# Designing a minibinder against a MORN repeat protein

The target is a MORN repeat protein from Bacteroidota, or possibly one domain of it. The binding site lies across a series of strands and their connecting loops, where aromatic and aliphatic side chains mix with polar ones.

The target's sequence: MDFNKKNILTVTVIFLQLSCELPKTKNNVVVHYKKITANRELPQGVTINGLKQGLWIDYDTLGHFRSSVSFLNGIENGEFRIFGEFGKLVQKVDIQEGKYNGRFENYGENGKIYAMGNYKNNKKIGDWLYYDDNGVLTEQEKWDNGKMLSKKVFKK

The 66-residue starting binder: ELTPEEAVRAFNEAMQEGEAEVSSKAGSSEETQKRYEAIQSLFSQGLELLKKDLEAFEEFLAQLMQ

Co-folded model of the target and the binder:
Amino acid sequence: MDFNKKNILTVTVIFLQLSCELPKTKNNVVVHYKKITANRELPQGVTINGLKQGLWIDYDTLGHFRSSVSFLNGIENGEFRIFGEFGKLVQKVDIQEGKYNGRFENYGENGKIYAMGNYKNNKKIGDWLYYDDNGVLTEQEKWDNGKMLSKKVFKK
Amino acid sequence: ELTPEEAVRAFNEAMQEGEAEVSSKAGSSEETQKRYEAIQSLFSQGLELLKKDLEAFEEFLAQLMQ
């Protein structure tokens, strides 16, 4: 009975309960699609009991990626990604419980990072580093709880 | 062995890796469009399986991760 213990037993019990008149204890899973054109729709994500769960993807009018982020019980939690023209990655930022919290990266047209730093609860912290198109450091900021402490600009 | 939560997390990570690959690679308009369609198809398949049958979703994910 307990081979793959939690996974198989849990799934088996759920299916048996579904066939045994379990009143309103099952999860209502709905898959959402975004209509791009009259004959074209693209998958966005799921809701479970009305709450967004897991990865959600949004699209521009051409069907290219516009943004993506994961949800936990309807609240953003995971890496938020923003895409530019033709779906090219422009920005990544970590989100925890709906707030910027963790790593931040901006990308230039050459695909290289041109800015990076960290957030804590929507506020910049620590070192923020900026680079030119050749990957050479051009500016460094130091932040504490959303307040800039210093800024150093480097010459070529 | 994956819990349902671990399976969903692994699926989301696999889709994010696909996003990164599509968005980071230069290529012809046709090649880029084919990559978008492949990722979108896998995403749709995974979501619909998650809705219908958690065990089938875990099997699909195991195949995808190979």

The binder has three helices and meets the site with the first two. Helix 1 lies against the target's Leu55, Arg81 and Phe83, while helix 2 runs from the target's Phe65 past Pro43 to Val31 and Val29.

All the structures and binding outcomes here come from computation, and none is an experimental measurement. Each trial makes substitutions in the baseline, the most favored design up to that point.

## 1. Q40Y in helix 2

Does Q40Y leave predicted binding intact? No, it impairs it. The binder's Gln40 rests against the target's Leu42 and hydrogen-bonds to the backbone of Gly63. The tyrosine variant has no reliable pose, so we can't see what becomes of those contacts or why this design suffers.

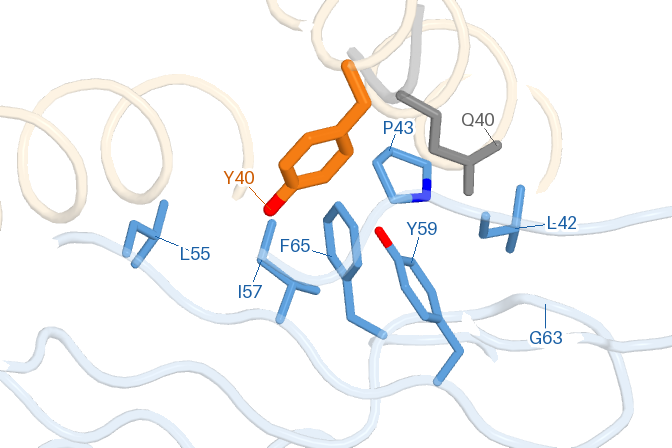
Q40Y overlaid on the earlier design's pose, with the old side chain gray, the new one orange, and target residues including Leu42, Tyr59 and Gly63 blue. The close-ups each come from a single predicted structure, whose polar contacts are dashed; a bond that most other predictions lack is treated as absent in the text.

## 2. L47V in helix 2

Does L47V gain or lose predicted affinity? It loses affinity. The binder's Leu47 nestles against the target's Val31, Gly45 and Val46, and the variant cannot be placed with confidence. Valine is shorter and less comfortable in a helix, so it may fail to reach this patch.

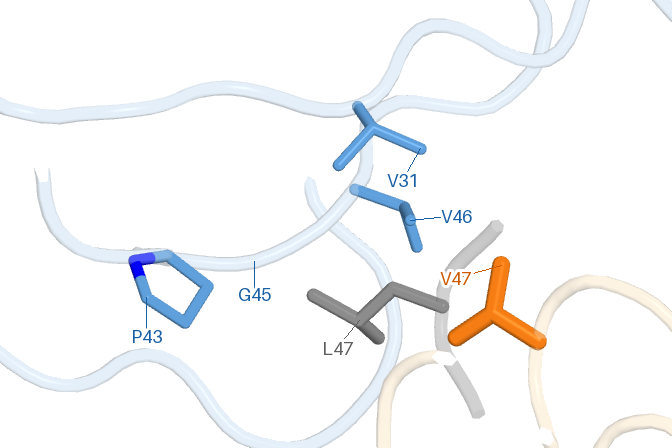
L47V overlaid on the earlier design's pose, near the target's Val31, Gly45 and Val46.

## 3. E48V in helix 2

Is it true that E48V and the baseline are predicted to bind about equally? No, the variant is expected to bind worse. The binder's Glu48 touches the target's Val31 and hydrogen-bonds to Tyr33. The variant's pose is uncertain, but a valine side chain cannot make that bond, which may explain the loss.

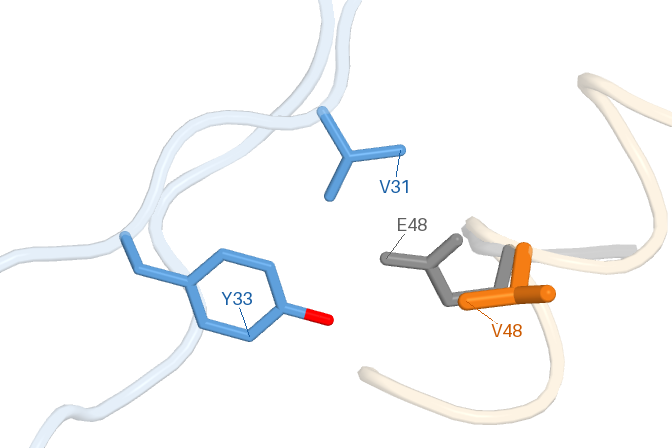
E48V overlaid on the earlier design's pose, beside the target's Val31 and Tyr33.

## 4. E1M, L2Y, E48D and E55K

Does modelled binding survive E1M, L2Y, E48D and E55K together? No, it weakens, and no dependable pose emerges. Of these binder positions, only Glu48 has steady contact with the target. Aspartate keeps the charge but may be too short to reach the target's Tyr33, although the other substitutions could also be responsible.

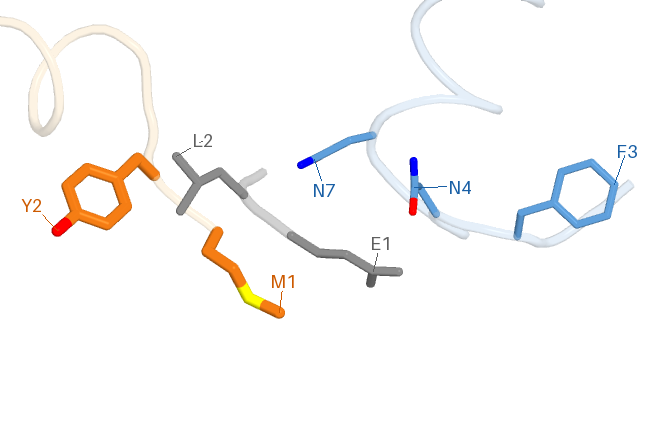
L2Y and E1M overlaid on the earlier design's pose, near the target's Phe3, Asn4 and Asn7.

## 5. S28E in a loop

Does S28E raise or lower predicted affinity? It raises it. Neither serine nor glutamate holds a steady contact from this position, between the binder's first two helices. The pose shifts, however, and the binder's Ala26 settles against the target's Gly87 and Lys88. The benefit seems indirect, and S28E joins the baseline.

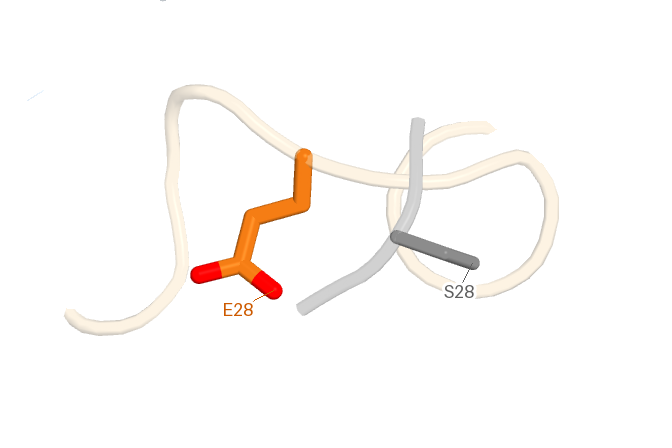
A close-up of S28E, with no target residue near enough to draw.

## 6. V8K, S24A, L47M and E48M

Should a variant with V8K, S24A, L47M and E48M bind about as well as the baseline? No, it is predicted to bind far worse, with no trustworthy pose. The binder's Val8 only grazes the target's Gln53 and Gly54, and its Ser24 has no steady partner. Suspicion falls on replacing both Leu47 and Glu48, which flank the target's Val31, but this trial cannot apportion blame.

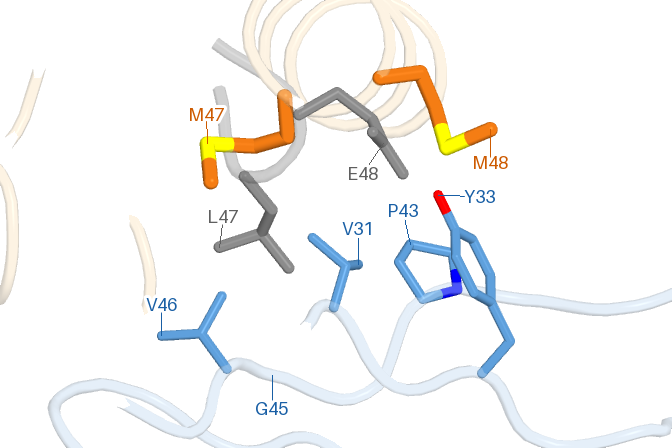
L47M and E48M overlaid on the earlier design's pose, near the target's Val31, Tyr33 and Val46.

## 7. E5Y in helix 1

Does E5Y preserve predicted binding? No, it weakens it. The binder's Glu5 has no steady contact, whereas tyrosine reaches the target's Ile48 and Gln53. Farther along, the binder's Ser23 picks up the target's Leu89 but loses its hydrogen bond to the Gly87 backbone, and the binder's Ala26 also leaves Gly87. The ring may disturb how the helix sits, costing more than it adds.

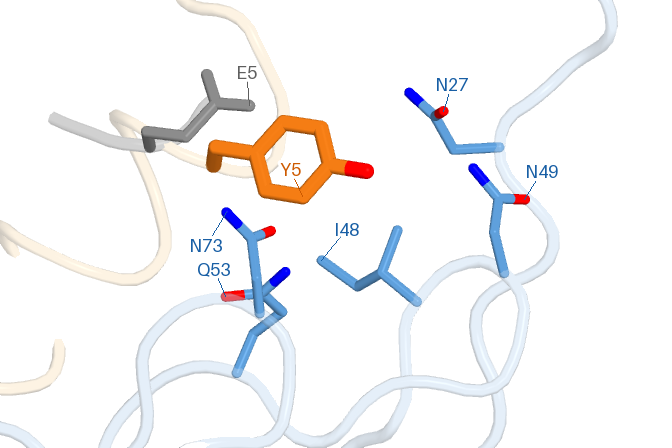
A close-up of E5Y with the target's Ile48, Asn49 and Gln53.

## 8. K51L in helix 2

Does K51L gain or lose computed affinity? It loses a great deal. The binder's Lys51 lies across the target's Val29 and Val31, and the leucine variant finds no convincing pose. Leucine might seem a natural partner for valines, but lysine's long, flexible chain may cover them while keeping its charged tip in water.

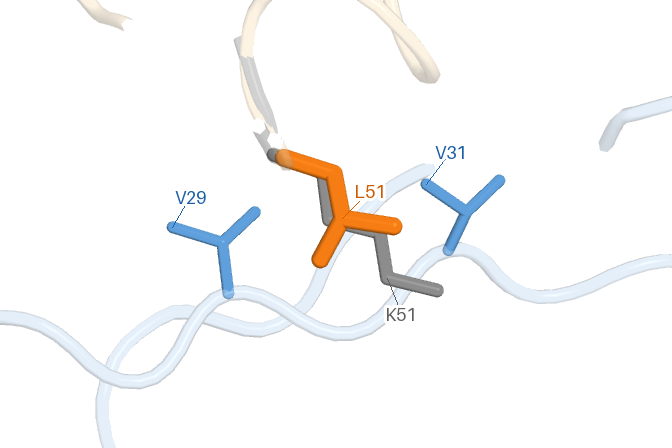
K51L overlaid on the earlier design's pose, beside the target's Val29 and Val31.

## 9. F43Y in helix 2

Are F43Y and the baseline about equal in predicted binding? No, the variant is far worse. The binder's Phe43 sits among the target's Pro43, Gln44, Leu55 and Ile57, while the variant's placement is unreliable. Tyrosine adds only a hydroxyl, so this largely nonpolar spot probably lacks either room or a hydrogen-bond partner for it.

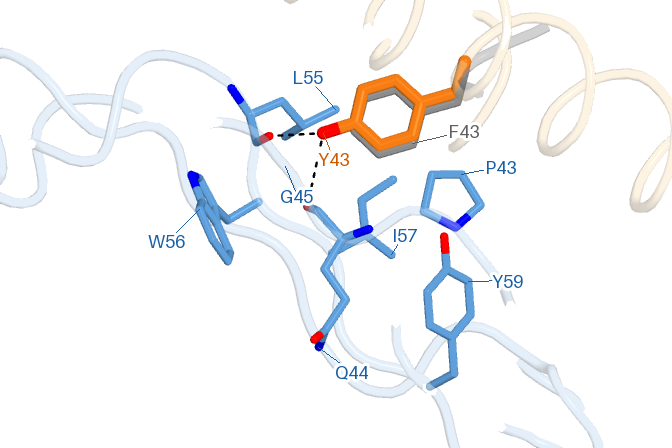
A close-up of F43Y with the target's Pro43, Gln44, Leu55 and Ile57.

## 10. N12S in helix 1

Does N12S leave modelled binding intact? Yes, and it improves it greatly. Like the asparagine it replaces, the binder's Ser12 touches the target's Gly54 and Leu55 and hydrogen-bonds to the Leu55 backbone.

What changes is the start of the helix. The binder's Glu5 now meets the target's Ile48 and Gln53, and its Val8 settles against Gln53. A smaller side chain plausibly lets the helix lie closer without giving up the bond. The baseline now carries S28E and N12S.

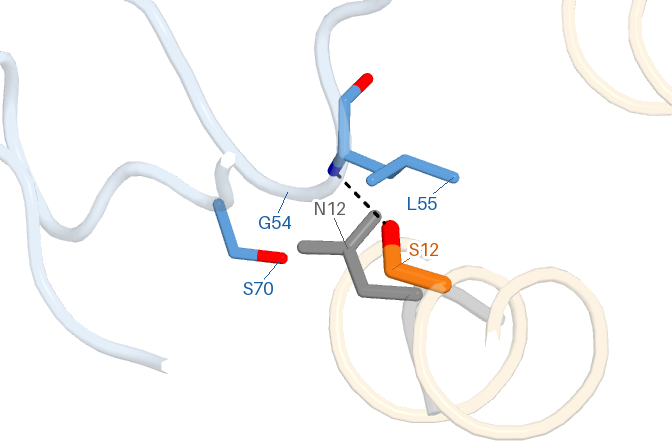
N12S with the old binder overlaid on the new pose, near the target's Gly54, Leu55 and Ser70.

## 11. E5T, Q16W, S23Y and K51L

Do E5T, Q16W, S23Y and K51L together raise or lower predicted affinity? They lower it sharply, leaving the pose unresolved. All replace binder residues at the interface: Glu5 meets the target's Ile48 and Gln53, Gln16 meets Leu55 and Arg81, Ser23 meets Phe83, and Lys51 meets Val29 and Val31. The large rings may crowd the site, but K51L was already costly alone, so we can't judge the others.

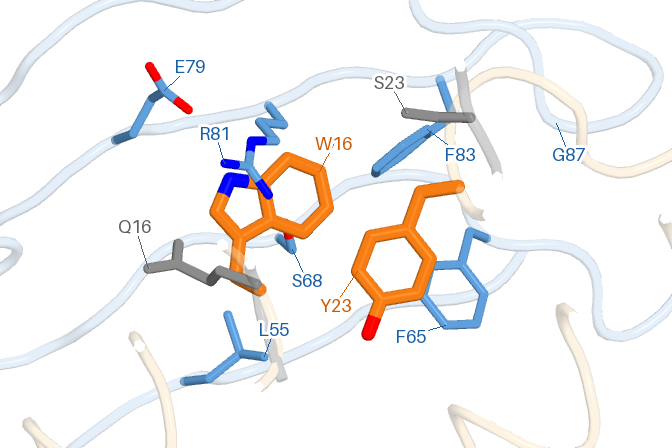
Q16W and S23Y overlaid on the earlier design's pose, near the target's Leu55, Arg81 and Phe83.

## 12. Q40Y in helix 2

On the present baseline, is Q40Y predicted to bind about as well as its parent? Yes, about equally. Glutamine and tyrosine both touch the target's Leu42 and Tyr59 and hydrogen-bond to the Gly63 backbone. The same substitution hurt in trial 1, so its effect appears to depend on the rest of the binder. The baseline keeps Gln40.

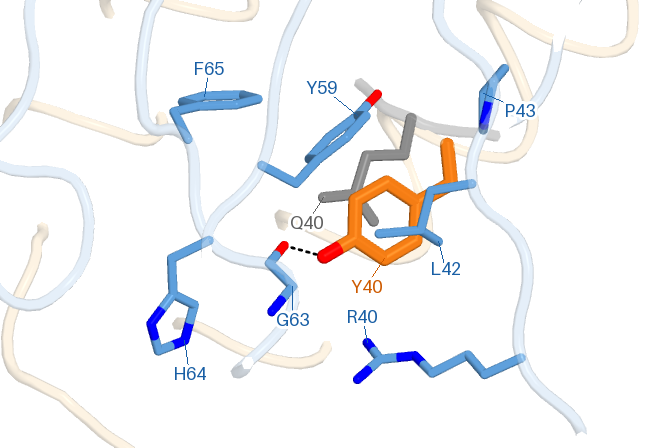
A close-up of Q40Y with the target's Leu42, Tyr59 and Gly63.

## 13. E5Y in helix 1

With Ser12 in the binder, does E5Y leave predicted binding intact? No, it impairs it. The binder's Glu5 now touches the target's Ile48 and Gln53, and tyrosine keeps only Gln53. The binder's Gln16 gains a hydrogen bond to the backbone of the target's Glu79, apparently without compensating. As in trial 7, the ring may interfere with the seating of helix 1.

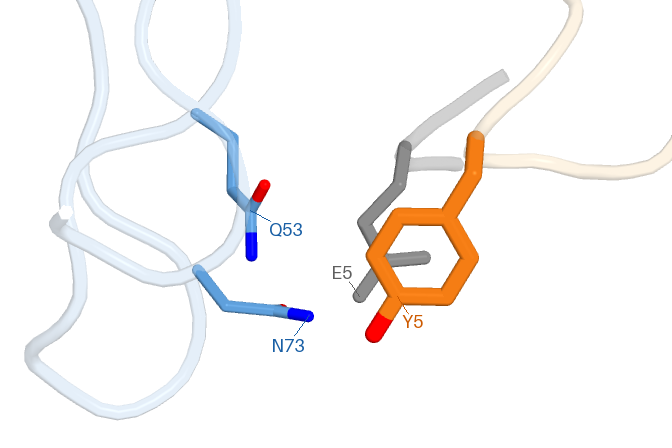
E5Y with the old binder overlaid on the new pose, near the target's Gln53 and Asn73.

## 14. A14S, M15L, E37Y and L47Y

Does combining A14S, M15L, E37Y and L47Y gain or lose modelled affinity? It loses heavily. The binder does find new contacts: Ser14 reaches the target's Phe3, Leu15 presses on the Leu55 that methionine only grazed, and Tyr37 brushes His64. The binder's Tyr47 keeps the target's Gly45 and Val46 and bonds to the Leu55 backbone, but gives up Val31.

The pose shifts, separating the binder's Ser44 from the target's Tyr33, Glu48 from Val31, and Lys51 from Val29. The bulky Tyr47 may be displacing helix 2, though it isn't tested alone.

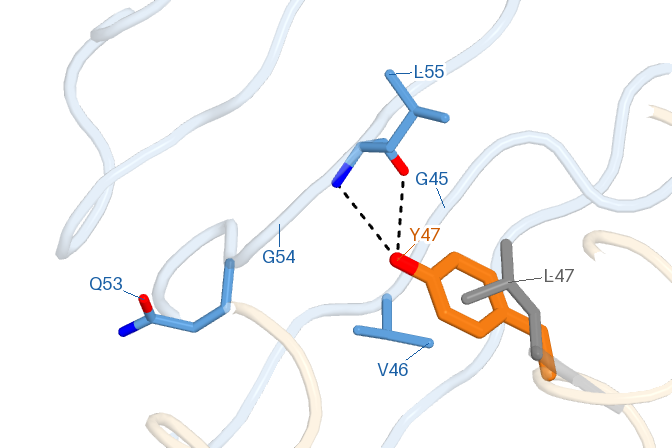
L47Y with the old binder overlaid on the new pose, near the target's Gly45, Val46 and Leu55.

## 15. Y36W in helix 2

Is Y36W about level with the baseline in predicted affinity? Yes, it is. The binder's Tyr36 leans on the target's Phe65, and the larger tryptophan also reaches Phe83 and Gly87. The binder's Ser23 gains the target's Leu89 too. However, its Gln40 loses the target's Leu42 and the bond to Gly63, and its Ser44 loses the bond to Tyr33. Gains and losses seem to cancel, and Tyr36 stays.

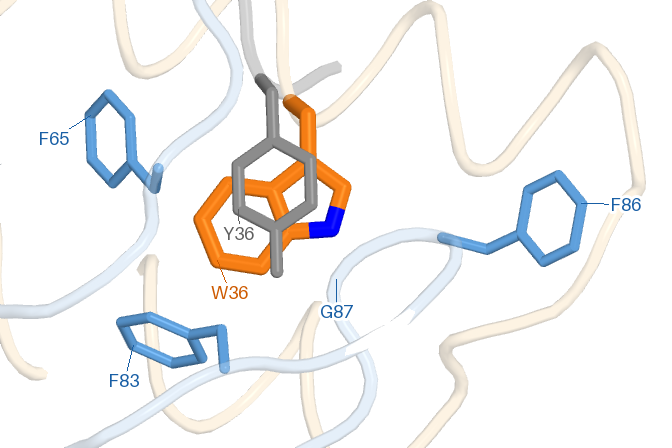
A close-up of Y36W with the target's Phe65, Phe83 and Gly87.

## 16. D53E in a loop

Does computed binding hold up under D53E? No, it falls steeply. Neither side chain has steady target contact from this loop between the binder's second and third helices. The pose shifts and the binder's Glu5 loses the target's Ile48, but that hardly explains so large a drop. Aspartate often caps the start of a helix, so the cause could lie within the binder.

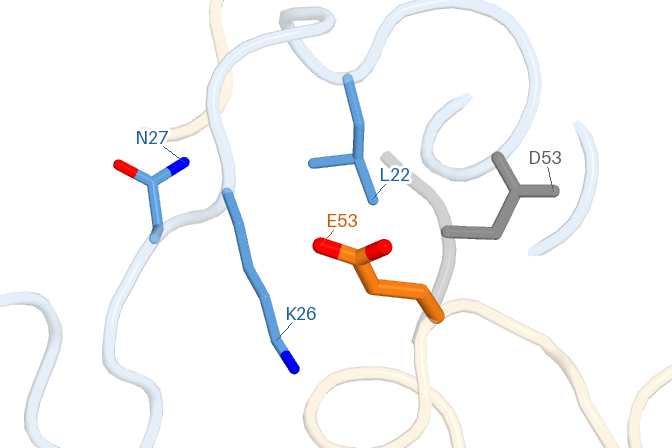
A close-up of D53E with the target's Leu22, Lys26 and Asn27.

## 17. Q63M in helix 3

Does Q63M gain or lose predicted affinity? Neither, as affinity is essentially conserved. Glutamine and methionine both lack steady target contact here. The binder's Gln40 loses its hydrogen bond to the target's Gly63 backbone at little apparent cost. The baseline is unchanged.

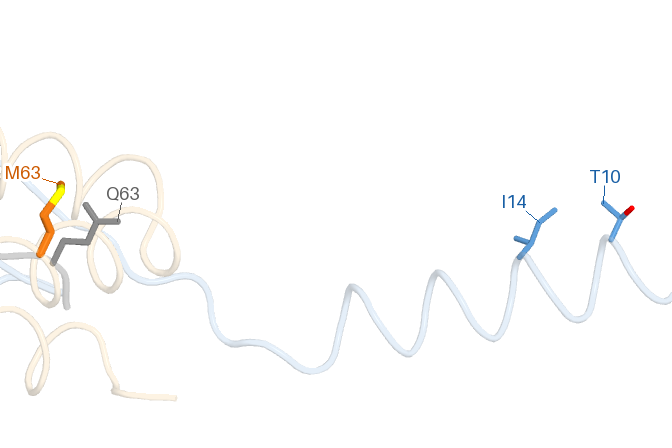
A close-up of Q63M with the target's Thr10 and Ile14.

## 18. G18E, Q40M, F60R and L64V

Do G18E, Q40M, F60R and L64V yield a design predicted to match the baseline? No, it is expected to bind far worse, and its pose is indeterminate. Only the binder's Gln40 was in steady contact, and methionine cannot reproduce its bond to the target's Gly63. Yet losing that bond cost little in trials 15 and 17. Replacing the hydrophobic Phe60 and Leu64 may instead unsettle the binder's fold, though no substitution is isolated.

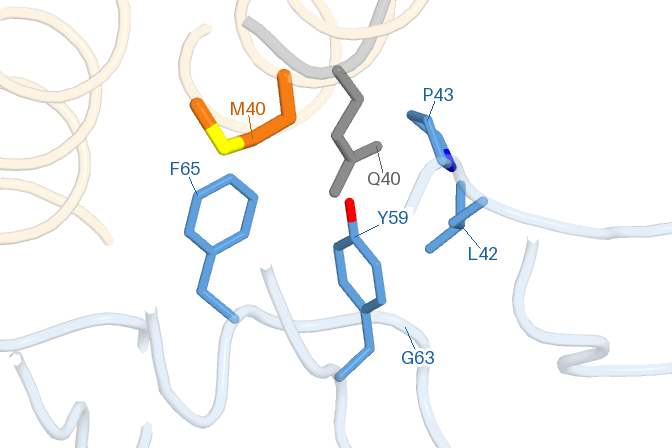
Q40M overlaid on the earlier design's pose, near the target's Leu42, Tyr59 and Gly63.

## 19. G18A, Q33E, I39V and Q40Y

Do G18A, Q33E, I39V and Q40Y leave predicted binding intact? Yes, and they improve it. The binder's Gln33 only brushes the target's His64, whereas Glu33 rests against it and forms a hydrogen bond. The binder's Val39 fits against the target's Phe65, which isoleucine merely skimmed, and Tyr40 retains glutamine's contacts. Ala18 has no steady partner but may stabilize helix 1 better than glycine.

Elsewhere, the binder's Tyr36 bonds to the target's Phe86 backbone, and its Glu37 forms a salt bridge with the target's Arg40. Q40Y alone was neutral on this baseline, and the credit can't be assigned among the rest. All four are kept.

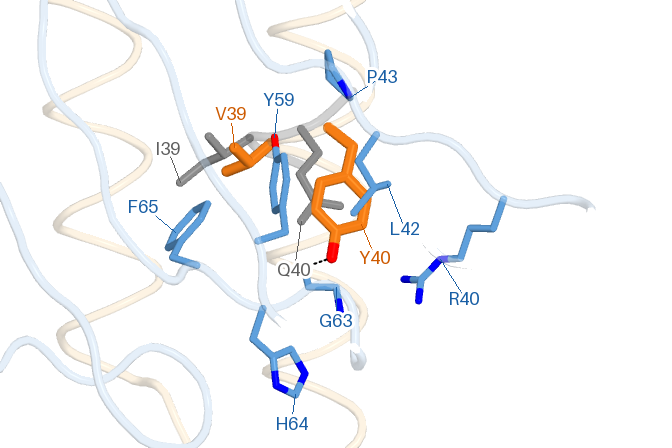
A close-up of Q40Y and I39V with the target's Leu42, Tyr59, His64 and Phe65.

## What the predictions favor

The best design comes from trial 19 and carries N12S, G18A, S28E, Q33E, I39V and Q40Y. It has a confidently modelled interface and is predicted to bind far better than the starting design.

Its sequence: ELTPEEAVRAFSEAMQEAEAEVSSKAGESEETEKRYEAVYSLFSQGLELLKKDLEAFEEFLAQLMQ

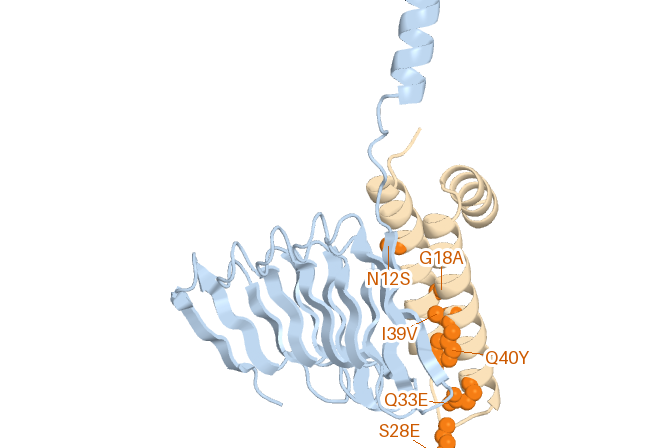
The whole final complex, with the target pale blue, the binder pale orange, and side chains that differ from the start as orange spheres.

Binder helix 2 carries much of the interface. The predictions favor phenylalanine at 43 against the target's Pro43 and Ile57, and leucine at 47 against Val31, Gly45 and Val46. They also favor long, polar-tipped side chains nearby: glutamate at 48 to reach the target's Tyr33, and lysine at 51 to cover Val29 and Val31. Binder position 36 accepts tyrosine or tryptophan against the target's Phe65, and position 40 takes glutamine or, in the improved designs, tyrosine. Glu33 and Val39 suit the target's His64 and Phe65, with support only as part of a group.

On helix 1, the predictions favor a small hydrogen-bonding serine at 12 beside the target's Leu55, and glutamate over tyrosine at 5. The binder's Gln16 and Glu19 engage the target's Arg81, though neither is tested alone. In the binder's loops, Glu28 and Asp53 are preferred for reasons that seem indirect.

The substitutions to avoid include a hydroxyl on the binder's Phe43, a shorter side chain at 47, and branched hydrophobic replacements at 48 and 51. Added bulk deserves caution too, since a ring that gains contacts locally can coincide with losses elsewhere along the site.